Our target is small ubiquitin-related modifier 1-B, with this sequence: MSDQEAKPSSEDLGDKKEGGDYIKLKVIGQDSSEIHFKVKMTTHLKKLKESYCQRQGVPMNSLRFLFEGQRISDHQTPKELGMEEEDVIEVYQEQTGGHSTI

We start from a minibinder of 90 residues: SNMTKKEIIDAFKKGYQPVLVEAMRKARKAKKPEEFDALIDVIEESADMHIAAAERILGIEGAQEVKLNAEMMRDDAIDDVRRLMAEALQ

Folding the sequences together gives this model.
């Protein structure tokens, strides 16, 4: 007789309302600065990128944002990427060569 | 010494979130244009109040993270309310 004490998915039970689908994400720059953002699980992460770039005073295309080593594209959401509370986004300078190919 | 400031910043961000959760819940049930407009007004007014409170406590520069986060959350919520309005009124 095995006594599998409950393995209830605590998310389902703890998801009563309130707080909804917002999570806190930590955005960490190369200078070790850390900015925390509250986003919905369905927020297009373009808004987070824009907000961070506005704070840093740089254009959107000058930075790349990585989650678990993968580049975040503008239309991706925390839900699609499987992000959870306290997850980390790392920011790097985009390697924009000084090409003048045209 | 930065730990306390981070906790204050986090508390301000948490304080705005319930307003947005409730506004979205109401927007999913709304049927008339004026209901959506009223929700957008609440979202905007709440953000302004939140930013002003953070600026009063942390100073204008100290509140920049709260302000940027609140403006991002506000704009995202307004976009969603407008999307829901378009769906409800088509």

The site spans the target's strands, including Tyr22 and the stretch from Glu34 to Lys40, and a helix carrying Lys47 through Arg55. The binder meets this surface with its first and third helices. Every structure and every effect on binding here is a computational prediction, not a measurement. We compare each design with the best one so far, the parent sequence.

We begin with D79E. The binder's Asp79, on helix 3, forms a salt bridge with the target's Lys47. This design comes out behind in the prediction. It has no reliable bound pose, so we can only suspect that glutamate's extra methylene puts the same charge in a less useful place.

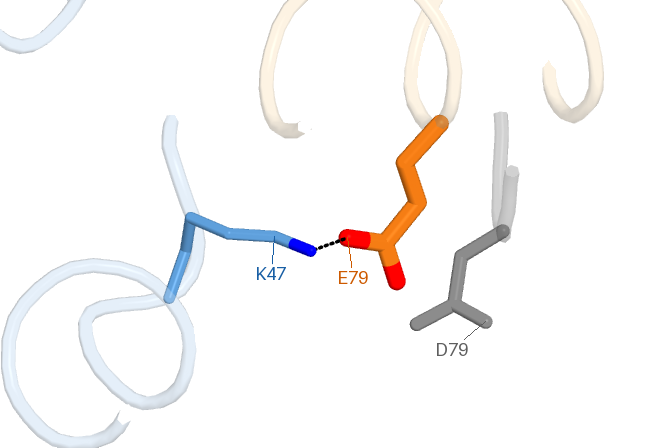
The D79E swap beside target Lys47, with the old side chain in gray, the new one in orange and the target in blue. Dashes in these pictures mark polar contacts in a single prediction; some don't hold up in repeat predictions, and the text doesn't count them.

K14D reverses a charge on helix 1, where Lys14 just grazes the target's Lys38. The prediction puts it ahead, and it becomes the parent sequence. Asp14 forms a salt bridge with that lysine, so attraction probably replaces repulsion. The binder's Gln64 also gains a hydrogen bond to target Arg55.

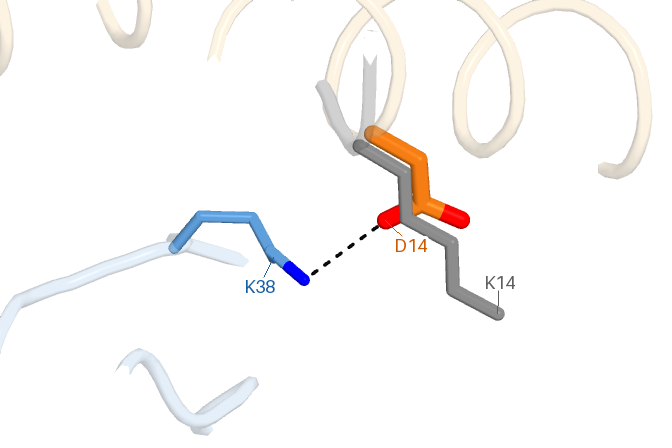
The K14D swap with target Lys38.

Now take M73I, on helix 3, where Met73 rests against the target's Tyr22 and Lys38. The swap comes out behind. Isoleucine keeps only the tyrosine contact, and binder Gln64 and Glu65 lose their hydrogen bonds to the target. A shorter, branched side chain may be unable to span this patch as methionine does.

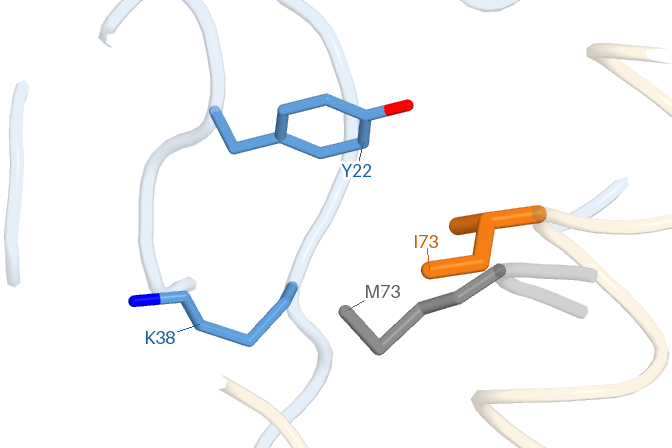
The M73I swap with target Tyr22 and Lys38.

In L68T, we replace a helix 3 leucine that lies against target Gln54 and Arg55. The two designs come out level, and we keep the parent sequence. Thr68 touches target Phe37 instead, while binder Leu20 gains contact with target Tyr22 and binder Gln64 loses its hydrogen bond. These changes may simply cancel.

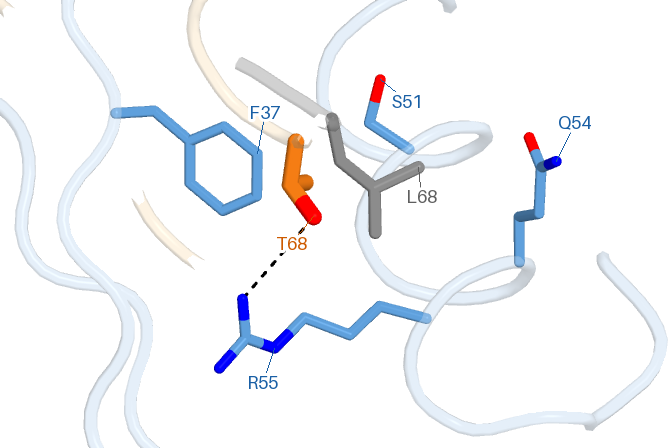
The L68T swap among target Phe37, Ser51, Gln54 and Arg55.

One turn along is M72L. Met72 sits between strand and helix on the target, among Phe37, Val39, Lys47, Leu48 and Ser51. This design comes out far ahead in the prediction, and we carry it forward. Leu72 contacts target Val39, Lys47 and Leu48; again binder Leu20 meets target Tyr22 and binder Gln64 loses its bond. Leucine probably fits this largely hydrophobic pocket with less flexibility to give up than methionine.

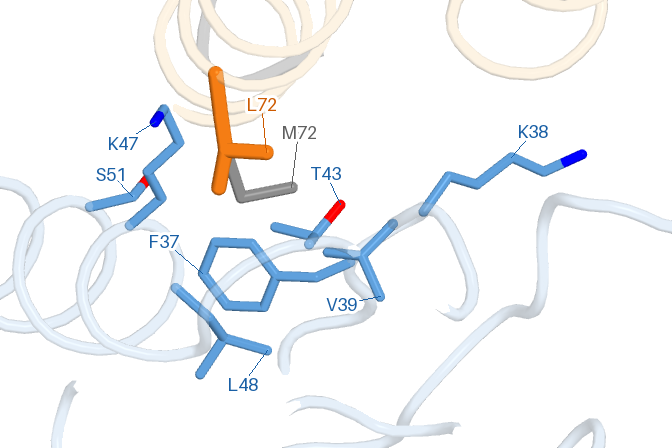
The M72L swap amid target residues including Phe37, Val39, Lys47, Leu48 and Ser51.

What about E65A? Glu65, on helix 3, leans on the target's Ile35 and hydrogen-bonds to the backbone of its His36. Alanine comes out behind. It makes neither contact and only brushes target Arg55, which suggests that the hold on the strand is worth keeping.

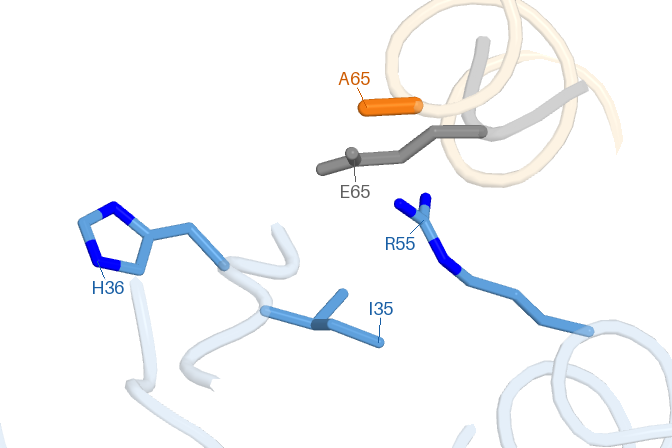
The E65A swap with target Ile35, His36 and Arg55.

Back on helix 1, K6R replaces a lysine in faint contact with target His36. In the prediction this swap comes out ahead, so it joins the parent sequence. Arg6 lies against that histidine and hydrogen-bonds to the backbone of target Glu34, while binder Asp10 gains a salt bridge to target Lys24. Arginine's broad, flat tip likely helps by offering both packing surface and hydrogen bond donors.

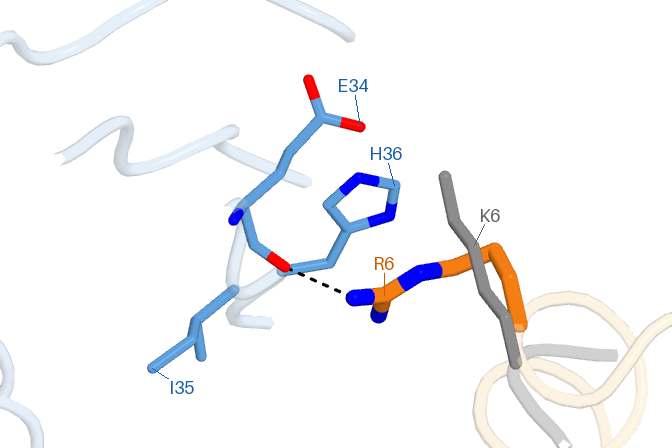
The K6R swap with target Glu34, Ile35 and His36.

Q64A trims a helix 3 glutamine that by now scarcely reaches target Arg55. The result is a tie, and Gln64 stays. Alanine has no lasting target contact, although binder Leu68 picks up target Phe37 and Ser51. The glutamine appears to contribute little in this parent sequence.

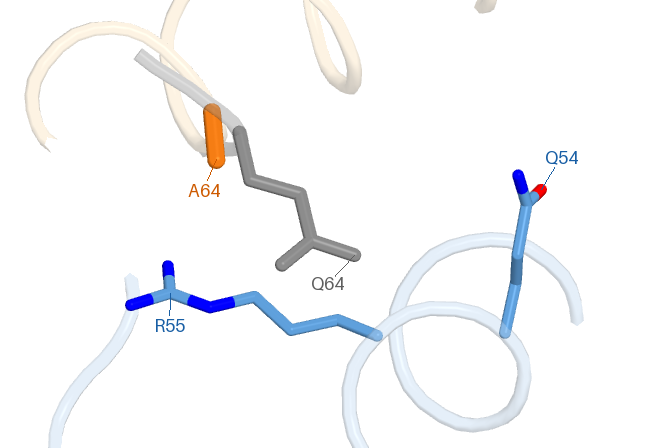
The Q64A swap with target Gln54 and Arg55.

Consider D76Y, farther down helix 3. Asp76 hydrogen-bonds to target Thr43 and nestles against both that residue and Lys47. The design falls far behind in the prediction. Without a trustworthy pose we cannot read new contacts, but a bulky ring plausibly suits this spot poorly compared with a small acid beside a lysine.

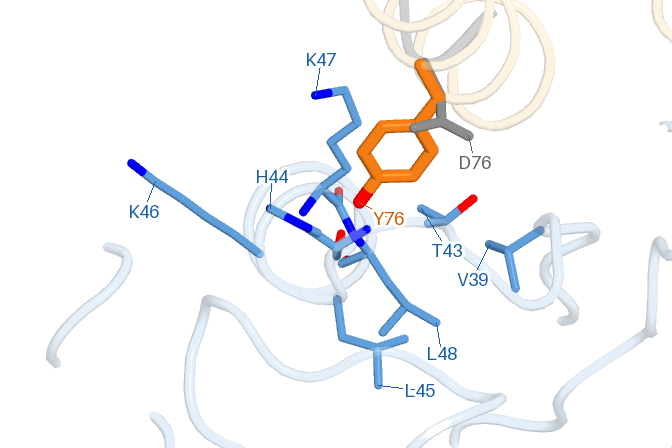
The D76Y variant laid onto the parent's pose, with target residues including Val39, Thr43 and Lys47.

R28E reverses the charge of Arg28, a helix 1 residue touching the target's Glu18. It comes out about even, so the parent sequence stands. The new glutamate makes no steady contact with the target, suggesting that this peripheral interaction is dispensable.

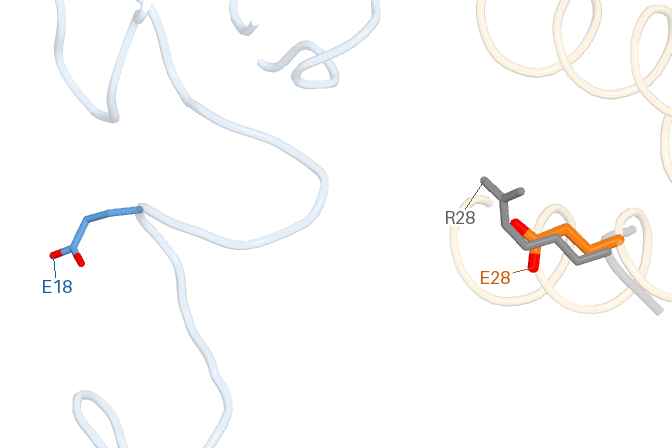
The R28E swap with target Glu18.

With L72W we return to the pocket, where Leu72 now contacts target Phe37, Val39, Lys47 and Leu48. Tryptophan comes out far behind. It touches all of those and target Thr43 too, but binder Glu65 loses its backbone hydrogen bond, and binder Leu68 and Asn69 lose their packing against target Gln54 and Phe37, respectively. The large ring probably pushes helix 3 out of its seat.

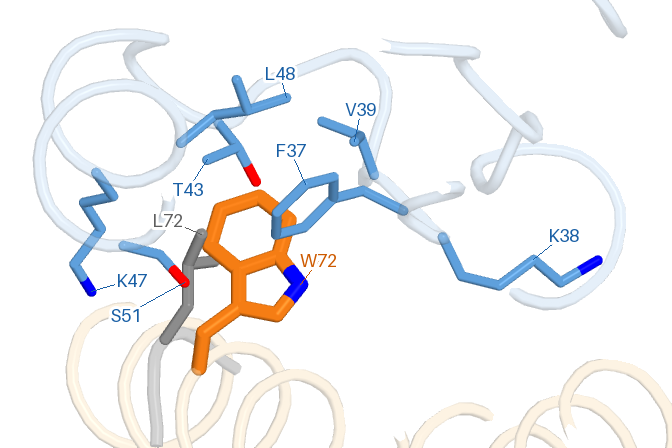
The L72W swap amid target residues including Phe37, Val39, Thr43, Lys47 and Leu48.

R28K revisits the helix 1 arginine beside target Glu18, this time keeping the positive charge. The prediction is essentially unchanged, and we retain Arg28. Lysine finds no consistent partner on the target. With either charge giving much the same result, this position seems to matter little.

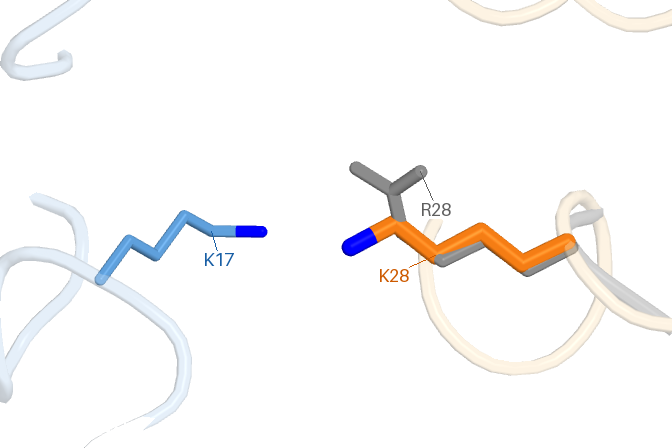
The R28K swap with target Lys17, the old binder laid onto the new pose.

K13A removes a helix 1 lysine that hydrogen-bonds to the backbone of target His36. This one comes out ahead in the prediction and becomes our parent sequence. Ala13 sits against target Lys38, and binder Asp10 now hydrogen-bonds to target His36. Binder Leu68 also trades target Gln54 for Phe37 and Ser51. Removing a long, positive side chain near a target lysine may let the surfaces settle together.

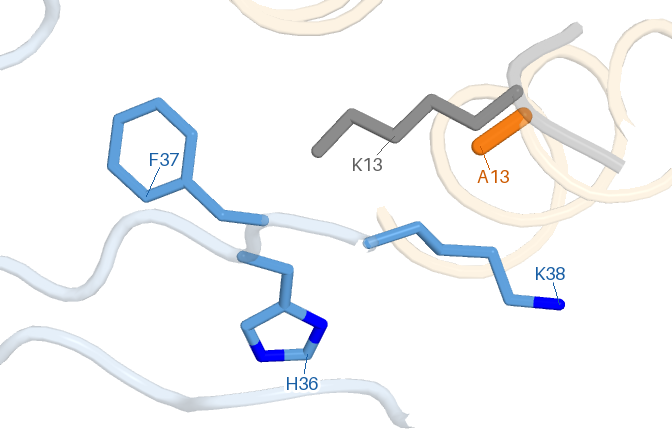
The K13A swap with target His36, Phe37 and Lys38.

E65R reverses the charge of the helix 3 glutamate that rests on target Ile35 and bonds to the backbone of target His36. It comes out far behind. Arg65 bonds to the backbone of target Glu34 instead and brings positive charge close to target Arg55. Binder Arg6, meanwhile, loses its hydrogen bonds to target Glu34 and His36. Repulsion and competition for the same strand may both contribute.

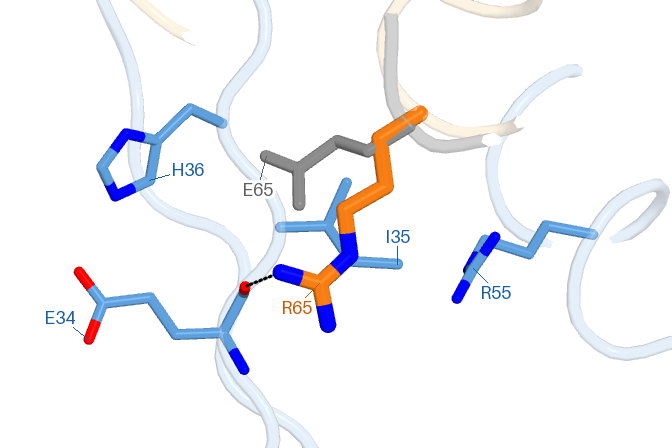
The E65R swap with target Glu34, Ile35, His36 and Arg55.

E65Q replaces that same glutamate, with its two strand contacts, by a neutral side chain of similar shape. The prediction places it behind the parent sequence. Gln65 still lies against target Ile35 but lacks the backbone hydrogen bond, while binder Asn69 gains packing against target Lys38. Alanine, arginine and glutamine all lose that bond, so the carboxylate itself probably matters.

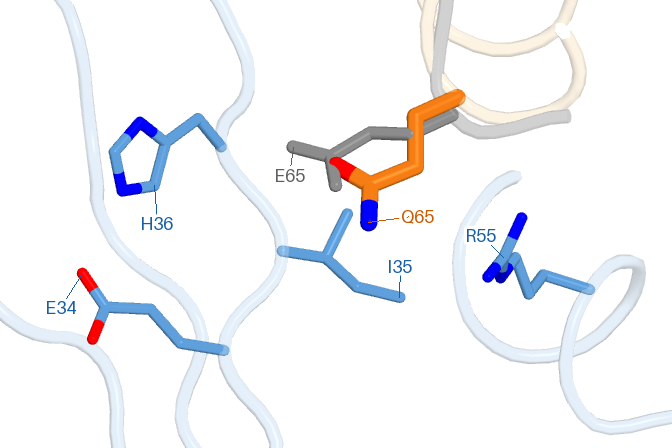
The E65Q swap with target Glu34, Ile35, His36 and Arg55.

In L68D, an acid replaces the helix 3 leucine now touching target Phe37, Ser51 and Arg55. The design comes out level, and Leu68 remains. Asp68 forms a salt bridge with that arginine, and binder Gln17 gains packing against target Lys38. The charge pair may roughly repay the loss of leucine's contacts.

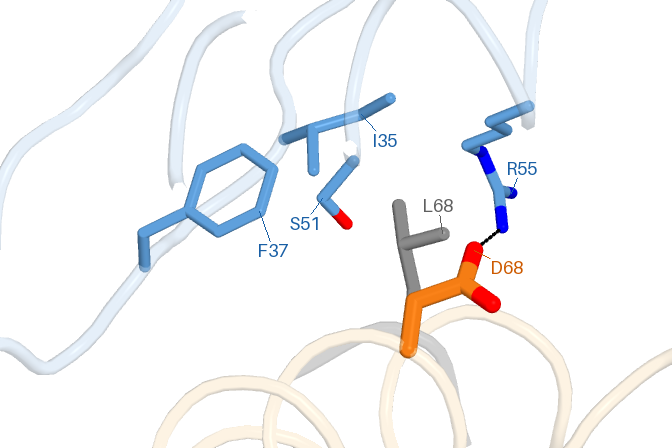
The L68D swap among target Ile35, Phe37, Ser51 and Arg55.

Next door is N69Y. Asn69 sits against target Phe37 and hydrogen-bonds to the backbone of target Lys38. Tyrosine comes out far behind in the prediction. It only skims target His36 and Phe37, and the hydrogen bond is gone. The ring is probably too large for a place where the helix runs so close to the strand.

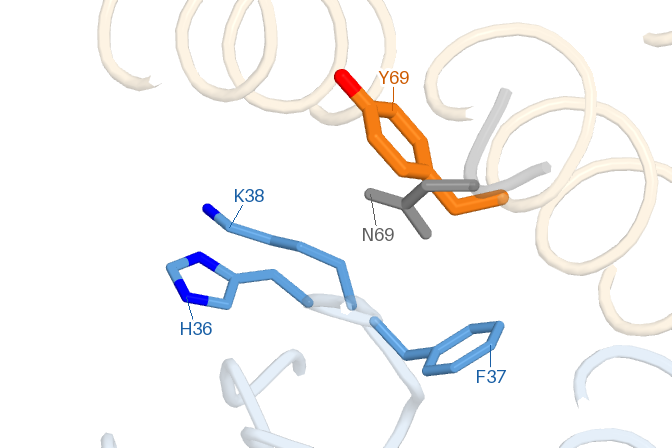
The N69Y swap with target His36, Phe37 and Lys38.

D75N neutralizes a helix 3 aspartate in marginal contact with target Lys47. It comes out about even, and we keep the parent sequence. Asn75 is just as loosely engaged, while binder Asp76 gains a salt bridge to that lysine. The charge at position 75 seems unnecessary, perhaps because neighboring acids serve the same partner.

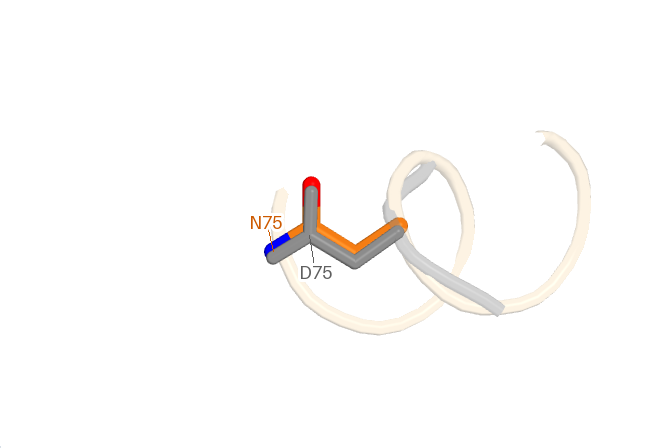
The D75N swap, with no target residue near enough to be drawn.

The best design overall carries K6R, K13A, K14D and M72L. It comes out far ahead of the start in the prediction, with a confidently modelled interface. Here is its sequence: SNMTKREIIDAFADGYQPVLVEAMRKARKAKKPEEFDALIDVIEESADMHIAAAERILGIEGAQEVKLNAELMRDDAIDDVRRLMAEALQ

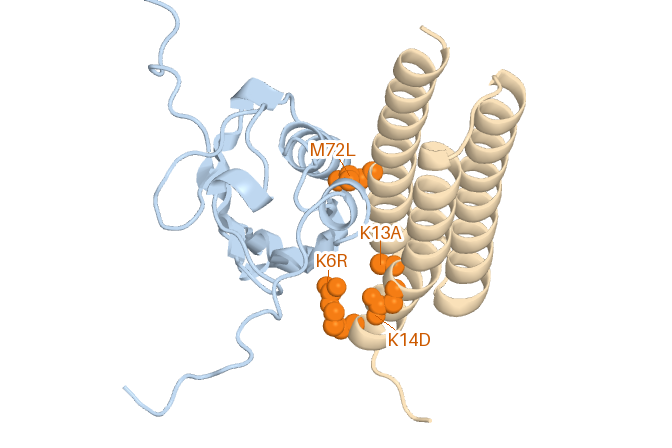
The whole final complex, with the target in pale blue, the binder in pale orange and the side chains that differ from the start as orange spheres.

So what does this target want from a binder? At the center, the predictions favor leucine at binder position 72, in the pocket lined by target Phe37, Val39, Lys47 and Leu48. Around it on helix 3, they favor Glu65 and Asn69 for hydrogen bonds to the target's strand backbone, Met73 to span target Tyr22 and Lys38, and the short acids Asp76 and Asp79 near target Lys47. On helix 1, they favor arginine at position 6 against target Glu34 and His36, with a small residue at 13 and an acid at 14 facing target Lys38.

Binder positions 28, 64, 68 and 75 tolerate the swaps we have seen. The predictions disfavor bulky aromatic rings at 69, 72 and 76, isoleucine at 73, a longer acid at 79, and giving up the glutamate at 65, above all for a positive charge beside the target's Arg55.